# A minibinder for a putative pre-16S rRNA nuclease

The target was a putative pre-16S rRNA nuclease from Eubacteriales.

Target sequence: MKIAGLDVGQARIGIAISDEMEILASSVESYHCKGDIETDARAVSEKLIELGAQKIVIGLPKNMNGTEGPAAEKCRAFGEMLGKFLDIEQVYSDERLTTVQAQRTLIGANVSRKKRKNVVDKLAAQLILQNYLDAQGVMR

Starting binder: QSREEIAEMTLAIIEGLNITLSKLYNEGKKAKDEGDDERFEYLFSIIRELKEELKANIREFLALQ

Predicted starting complex, target first:
Amino acid sequence: MKIAGLDVGQARIGIAISDEMEILASSVESYHCKGDIETDARAVSEKLIELGAQKIVIGLPKNMNGTEGPAAEKCRAFGEMLGKFLDIEQVYSDERLTTVQAQRTLIGANVSRKKRKNVVDKLAAQLILQNYLDAQGVMR
Amino acid sequence: QSREEIAEMTLAIIEGLNITLSKLYNEGKKAKDEGDDERFEYLFSIIRELKEELKANIREFLALQ
Repeated sequence: MKIAGLDVGQARIGIAISDEMEILASSVESYHCKGDIETDARAVSEKLIELGAQKIVIGLPKNMNGTEGPAAEKCRAFGEMLGKFLDIEQVYSDERLTTVQAQRTLIGANVSRKKRKNVVDKLAAQLILQNYLDAQGVMR
Repeated sequence: QSREEIAEMTLAIIEGLNITLSKLYNEGKKAKDEGDDERFEYLFSIIRELKEELKANIREFLALQ
């Protein structure tokens, strides 16, 4: 089946899709959020239908201690809204956040690289999905 | 090597790996469709190794952002 991967961010949502044999994840696009969760979920659902997705893997950015913060809450709220427009299986993939300090350092160092943001989101979604696909094969 | 230069090199590696993996996948699918199980298993073993390199390079690229 085709499986979609989502990296749900504040301003953008990265989208990736698998092949039918569930071997390779490929990056698709970075969706730019309009700021309204219903509008954004509808738009993403239309893209996932177009891609032929039959399952969705959503990255869940947990804190390093395993607790869920505001980012994880946003991901769950988005997945819930998405389910109203697209009735297919959703799985949350546990992603540990890198330390907040390391993330802030990287952001500061990359101020001049704003135009790469779409690539970053797509690759993050691809990595989420590829990790999921490979973990399913190992468990089998 | 500046952080930007390393990130650009890593992104180029990712792009090359994606292209190579896509080609190997198509060859493996063709081998499977033709019933050439030995070639299918050989190509799939290479795909498995390159997927690990792909994931590692994506992690490195994202860490540099």

All structures and changes in binding described here were computed rather than measured.

## The binder's termini and the target's loop

Swapping in E to D at position 4, L to V at 62 and L to M at 64 left the binder with weaker predicted binding. Near the end of the binder's second helix, L62 had rested against target V120 and A124, but the smaller valine reached only V120. Binder R59 also lost target L127. D4 kept the salt bridges to target R113 and R116, and position 64 still only grazed target L106. Poorer hydrophobic packing may have outweighed the contacts gained elsewhere, and the starting design remained the parent sequence.

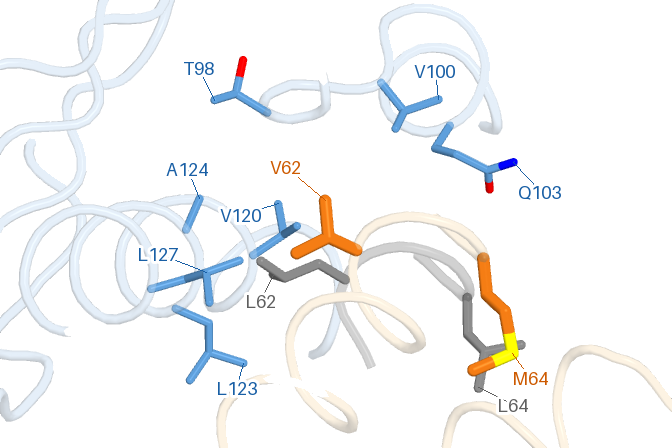
L to V at 62 and L to M at 64 near target V120 and A124, with old side chains in gray, new ones in orange and target residues in blue. Here and below, any dashes link polar atoms that lie close in one sampled model; the text counts only contacts that most of the models share.

The variant with G to L at position 28 and F to M at 44 was predicted to bind more tightly than the parent sequence. Glycine had offered the target nothing, whereas L28, in the first helix, lay against M21 in a target loop, as binder K32 now did too. M44 only brushed target I23, against which the phenylalanine had nestled. Covering the nonpolar methionine plausibly helped, though neither replacement was tried alone. Both were carried forward.

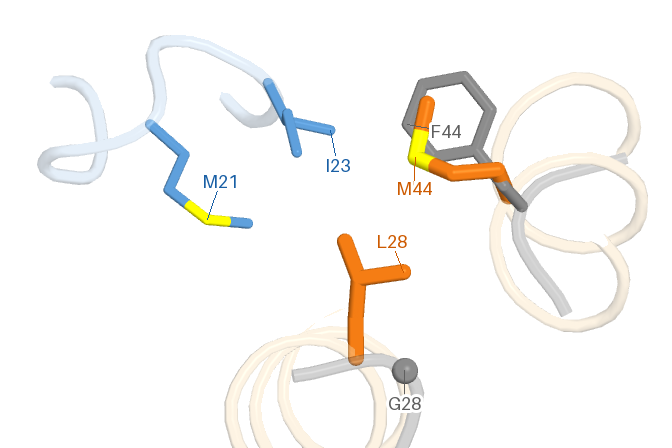
G to L at 28 and F to M at 44 beside target M21 and I23.

Once E to D at position 4 and K to R at 55 were in the sequence, computed affinity was lower. D4 kept the salt bridge to target R116 and added a hydrogen bond to target N110. In the second helix, R55 preserved the lysine's contact with target L127 and its salt bridge to D134, but exchanged packing against Q130 for a hydrogen bond to N131. Binder R59 again lost target L127. The new polar contacts may not have repaid the lost packing, and the pair was dropped.

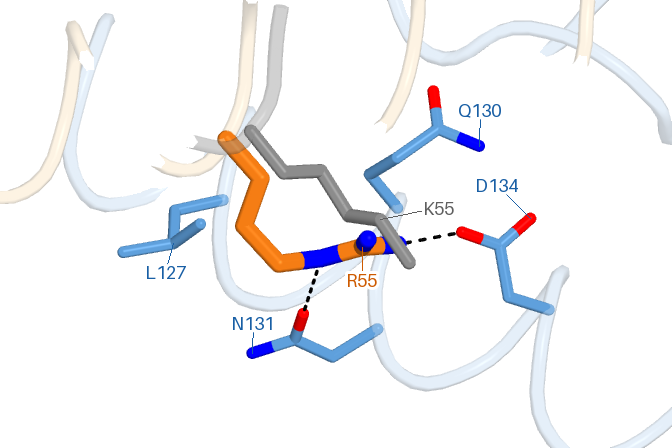
K to R at 55 among target L127, Q130, N131 and D134.

When E to Q at position 4, L to Y at 21 and Y to E at 25 were introduced, predicted binding declined sharply. The variant could not be placed reliably on the target, so only the old contacts offered clues. Binder E4 had paired with target R116, and binder L21 had leaned on target L24. Binder Y25 had hydrogen-bonded to target D19 while covering M21 and L24. A glutamate there would bring negative charge toward D19, one possible cause among several. None of the replacements was kept.

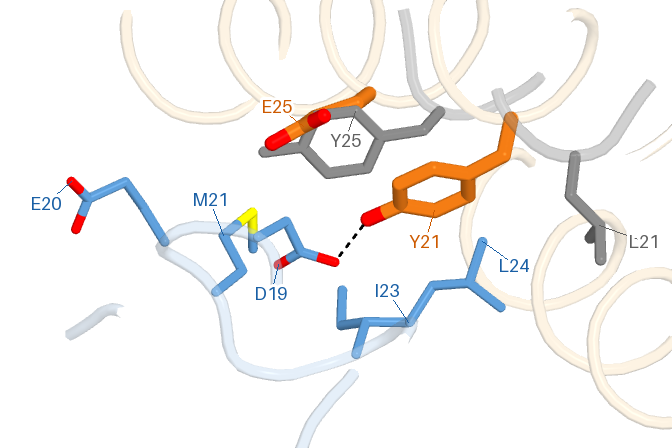
L to Y at 21 and Y to E at 25 by the target loop containing D19, M21 and L24.

The entry for K to E at position 55 with L to Y at 62 was strongly unfavorable for predicted binding, and gave no trustworthy arrangement of the complex. Glutamate removed the positive partner of target D134 and substituted a like charge. Tyrosine was perhaps too bulky and polar for the leucine's place against target V120 and A124. Either could have been responsible, and both were discarded.

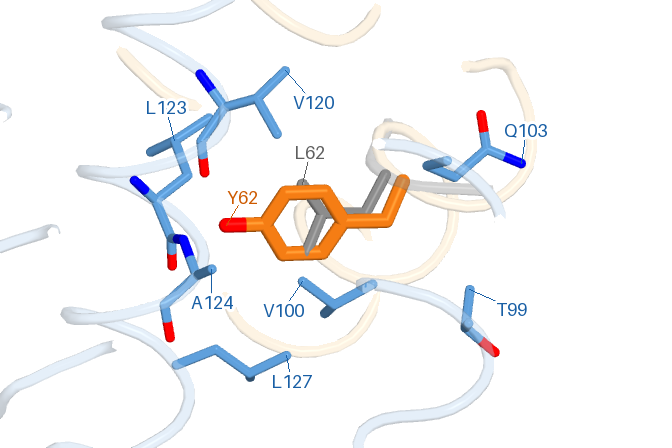
L to Y at 62 near target V120 and A124, with the variant superimposed on the earlier design's pose.

## Polar contacts along the first helix

Versus the parent sequence, R to V at position 3 with Y to H at 25 bound about equally well in the model. Neither residue at position 3 engaged the target consistently. H25 kept the hydrogen bond to target D19 and the contact with M21, but lost L24, while binder L11 slipped off target V119. A smaller ring able to donate a hydrogen bond apparently did much of the tyrosine's job. The parent sequence was retained.

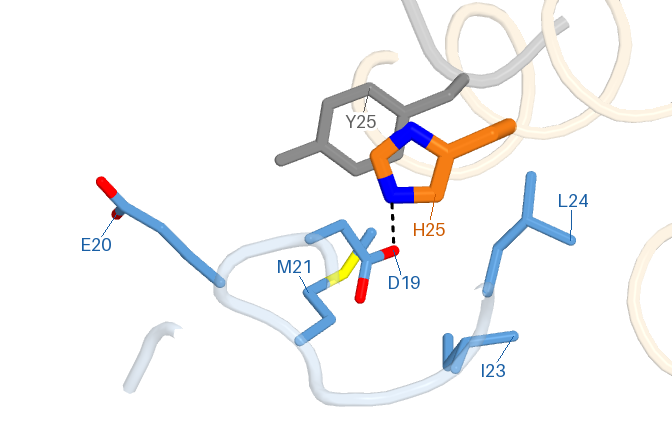
Y to H at 25 beside target D19, M21 and L24.

Swapping in N to Q at position 18 and I to R at 19 left an about equally good predicted binder. Midway along the first helix, Q18 hydrogen-bonded to target Q126 just as the asparagine had, suggesting that either amide could span the gap. Position 19 had no lasting partner before or after. The variant was not adopted.

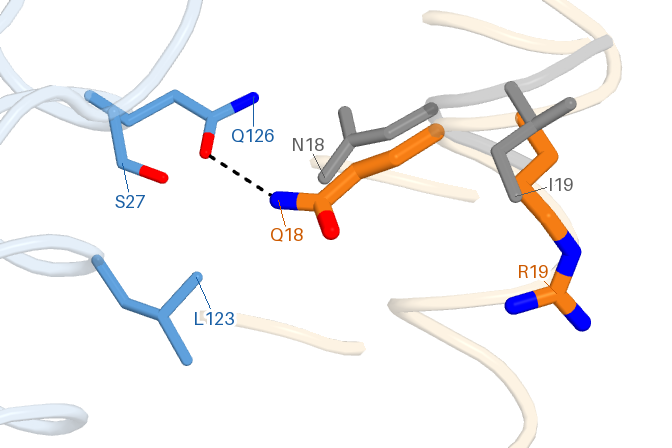
N to Q at 18 and I to R at 19, with target L123 and Q126.

The variant with E to Q at position 4 and N to T at 18 was expected to bind less tightly. Uncharged Q4 lost the salt bridge to target R116, and the short, branched T18 lost the hydrogen bond to target Q126. Binder L11 also left target V119. The result suggested that charge at 4, reach at 18, or both were useful, and the replacements were dropped.

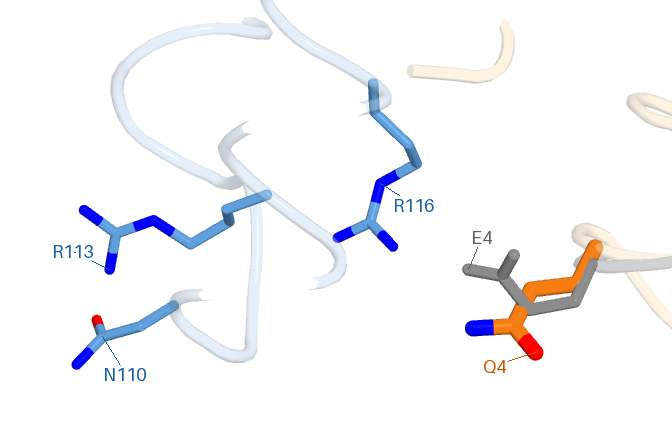
E to Q at 4 near target N110, R113 and R116.

Once L to Q at position 11 and E to K at 52 were in place, predicted affinity was essentially unchanged. Binder L11 had sat against target V119, whereas the polar Q11 only skimmed V119 and R116. K52 removed a like charge near target D134 without forming a salt bridge. Elsewhere, binder M44 met target M139, and binder K55 hydrogen-bonded to target N131. Gains and losses may have cancelled, and the parent sequence stayed.

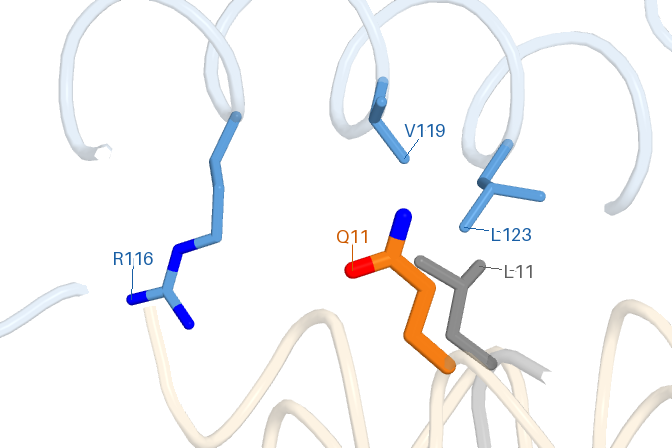
L to Q at 11 beside target R116, V119 and L123.

When E to D at position 4 and N to Q at 18 were introduced together, modelled binding held steady. D4 formed salt bridges with target R113 and R116, where the glutamate had engaged only R116, and Q18 kept the hydrogen bond to target Q126. Both replacements conserved the original chemistry, and the added salt bridge brought no evident gain. Neither was kept from this variant.

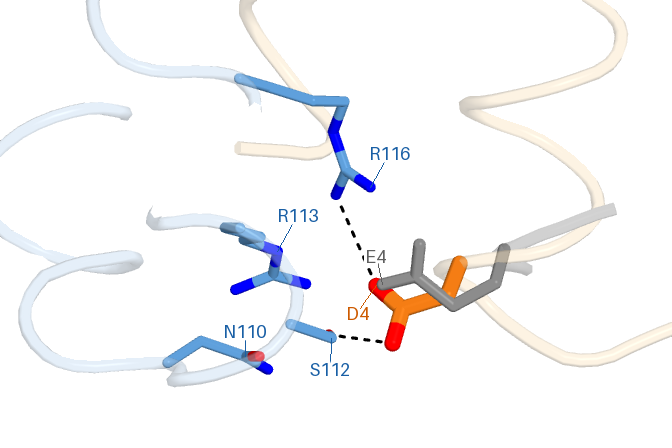
E to D at 4 facing target R113 and R116.

## The hydrophobic face around target L123

The entry for I to F at position 14 with Q to R at 65 was highly unfavorable for computed binding. No dependable model of the complex emerged. Binder I14 had fitted against target L123, where a phenyl ring might have been too large. The terminal Q65 had touched target V120, and an arginine there could have been repelled by nearby target R116. The pair was set aside with the cause unresolved.

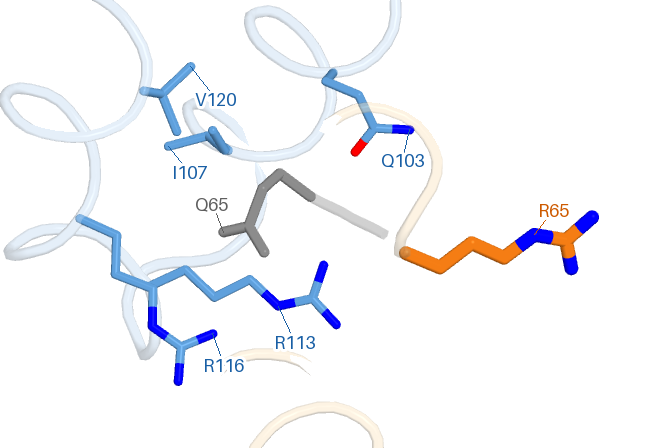
Q to R at 65 near target R113, R116 and V120, with the variant superimposed on the earlier design's pose.

Versus the parent sequence, A to V at position 7 with A to G at 63 was predicted to bind about as well. V7, like the alanine, only grazed target R116. G63 gained a backbone hydrogen bond to target Q103, and binder F61 reached target V120, but binder L11 lost target V119. These shifts seemed to balance, and the parent sequence was unchanged.

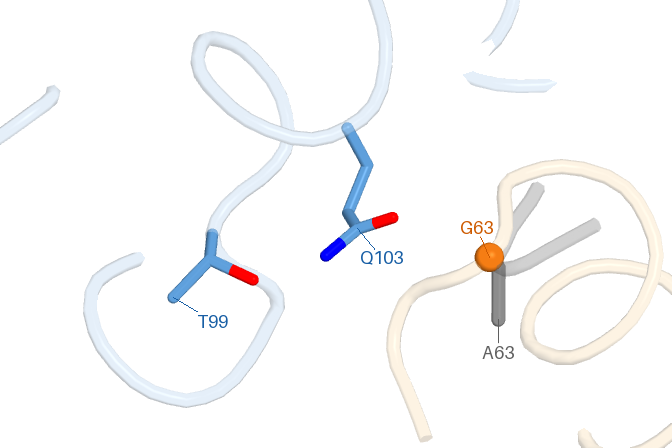
A to G at 63 near target T99 and Q103.

Swapping in L to E at position 21 and F to K at 61 left a far weaker predicted binder, whose position on the target was uncertain. Binder L21 had covered target L24, and binder F61 had covered target V119 and L123. Each replacement put a charge where a nonpolar surface had been, and burying charges in such places is usually costly. Both were rejected.

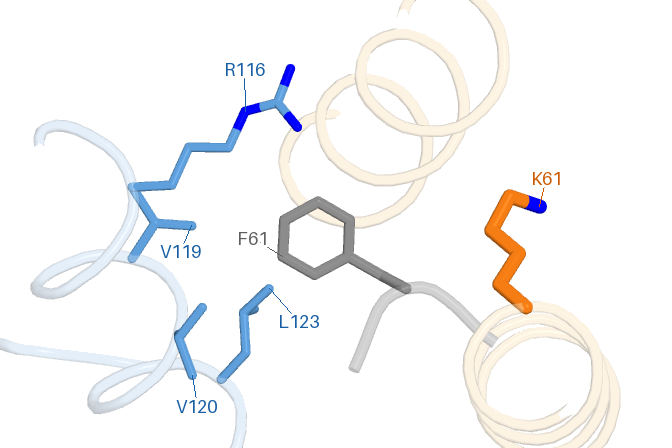
F to K at 61 near target V119 and L123, with the variant superimposed on the earlier design's pose.

The variant with I to T at position 47, L to K at 54 and I to V at 58 was expected to bind much less tightly, and no reliable bound structure was found. In the second helix, I58 had been wedged against target L123, Q126 and L127, which a valine might fill less well. Binder I47 had only brushed target I23 and L24, and binder L54 target Q126, so polar residues there may instead have disturbed the binder's own core. The parent sequence was kept.

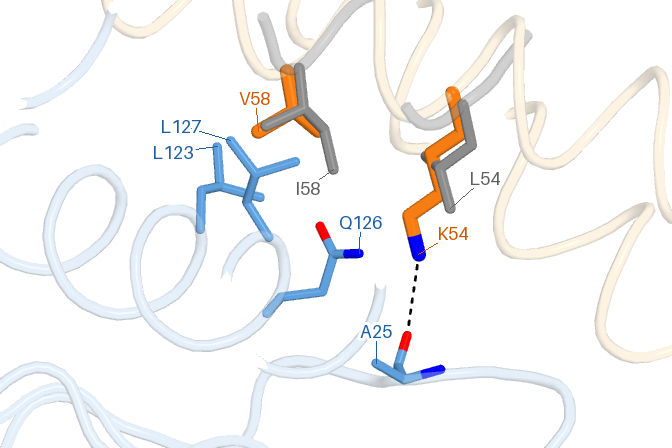
I to V at 58 and L to K at 54 near target L123, Q126 and L127.

## The edges of the interface

Once I to R at position 6 and M to E at 9 were in the sequence, predicted affinity was higher. Neither position held onto the target before or after, so contacts did not explain the gain. Opposite charges about a turn apart can stabilize a helix, but that remained conjecture here. Both replacements entered the parent sequence.

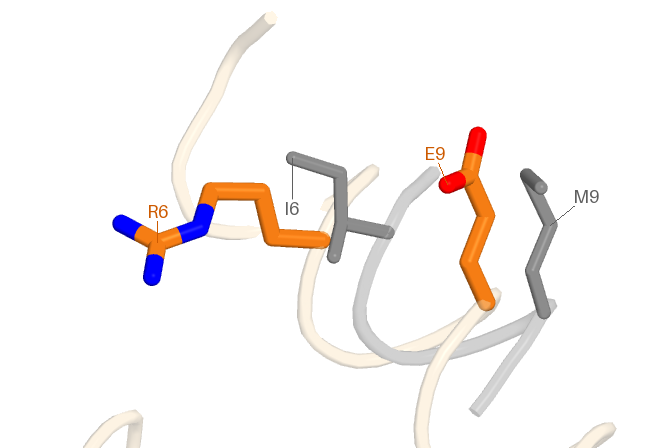
I to R at 6 and M to E at 9, with no target residue close enough to be drawn.

When E to D at position 4, I to R at 19 and L to G at 50 were introduced, computed binding improved. In this parent sequence, E4 only skirted target R113 and R116, whereas D4 formed salt bridges with both. Positions 19 and 50 stayed clear of the target. The charge pairing may have helped, but D4 had also appeared in weaker and unchanged variants, so it could not take the credit alone. All three replacements were carried forward.

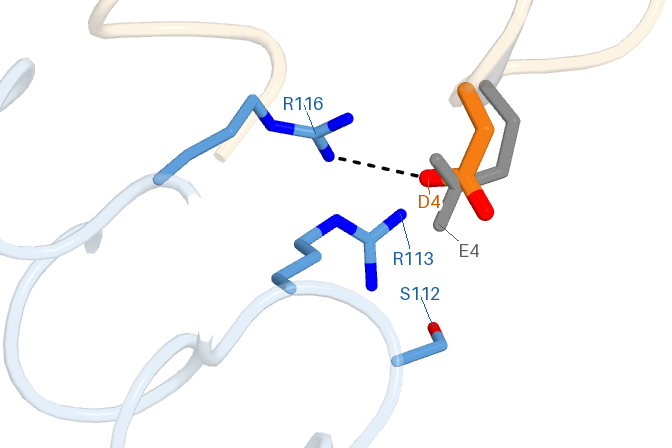
E to D at 4 beside target S112, R113 and R116.

The entry for E to A at position 41 with M to I at 44 was roughly neutral for predicted binding. Position 41 had no persistent partner either way, and I44 touched target I23 as lightly as the methionine had. This edge of the second helix appeared tolerant, and the variant was not adopted.

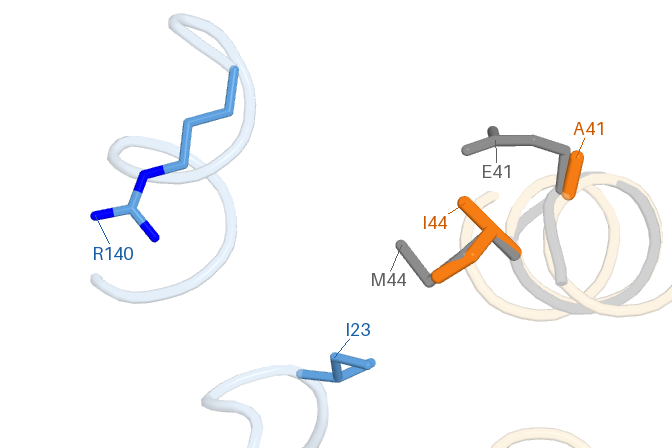
M to I at 44 and E to A at 41, with target I23 and R140.

## What the target favors

The best design carried D4, R6, E9, R19, L28, M44 and G50. It was predicted to bind far better than the start, with a confidently modelled interface.

Final binder: QSRDERAEETLAIIEGLNRTLSKLYNELKKAKDEGDDERFEYLMSIIREGKEELKANIREFLALQ

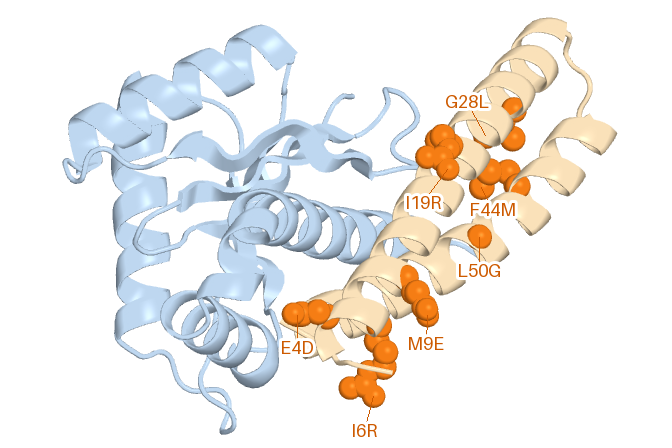
The final complex, with the target in pale blue, the binder in pale orange and side chains that differ from the start as orange spheres.

The predictions favored a hydrophobic center with polar partners around it, although the role of any one residue was inferred from combined replacements. Binder L11, I14, I58, F61 and L62 covered the target's helical patch of V119, V120, L123, A124 and L127. At the target loop, binder L21 and L28 supplied nonpolar surfaces for target L24 and M21, while position 25 suited a ring that could hydrogen-bond to target D19.

Around these, the predictions favored an acid at binder position 4, joined by E8, facing the target's R113 and R116 patch. They also favored an amide at 18 for target Q126, and lysines at 51 and 55 for target D134.

Variants fared worse in the model when they put charges at binder positions 21 or 61, acids opposite target D19 or D134, or an uncharged residue at 4. The same was true of those with larger rings at 14 or 62, or smaller side chains at 58 or 62. The predictions thus favored conserving the size and chemistry of these interface residues, with more freedom at peripheral positions such as 19, 41 and 44.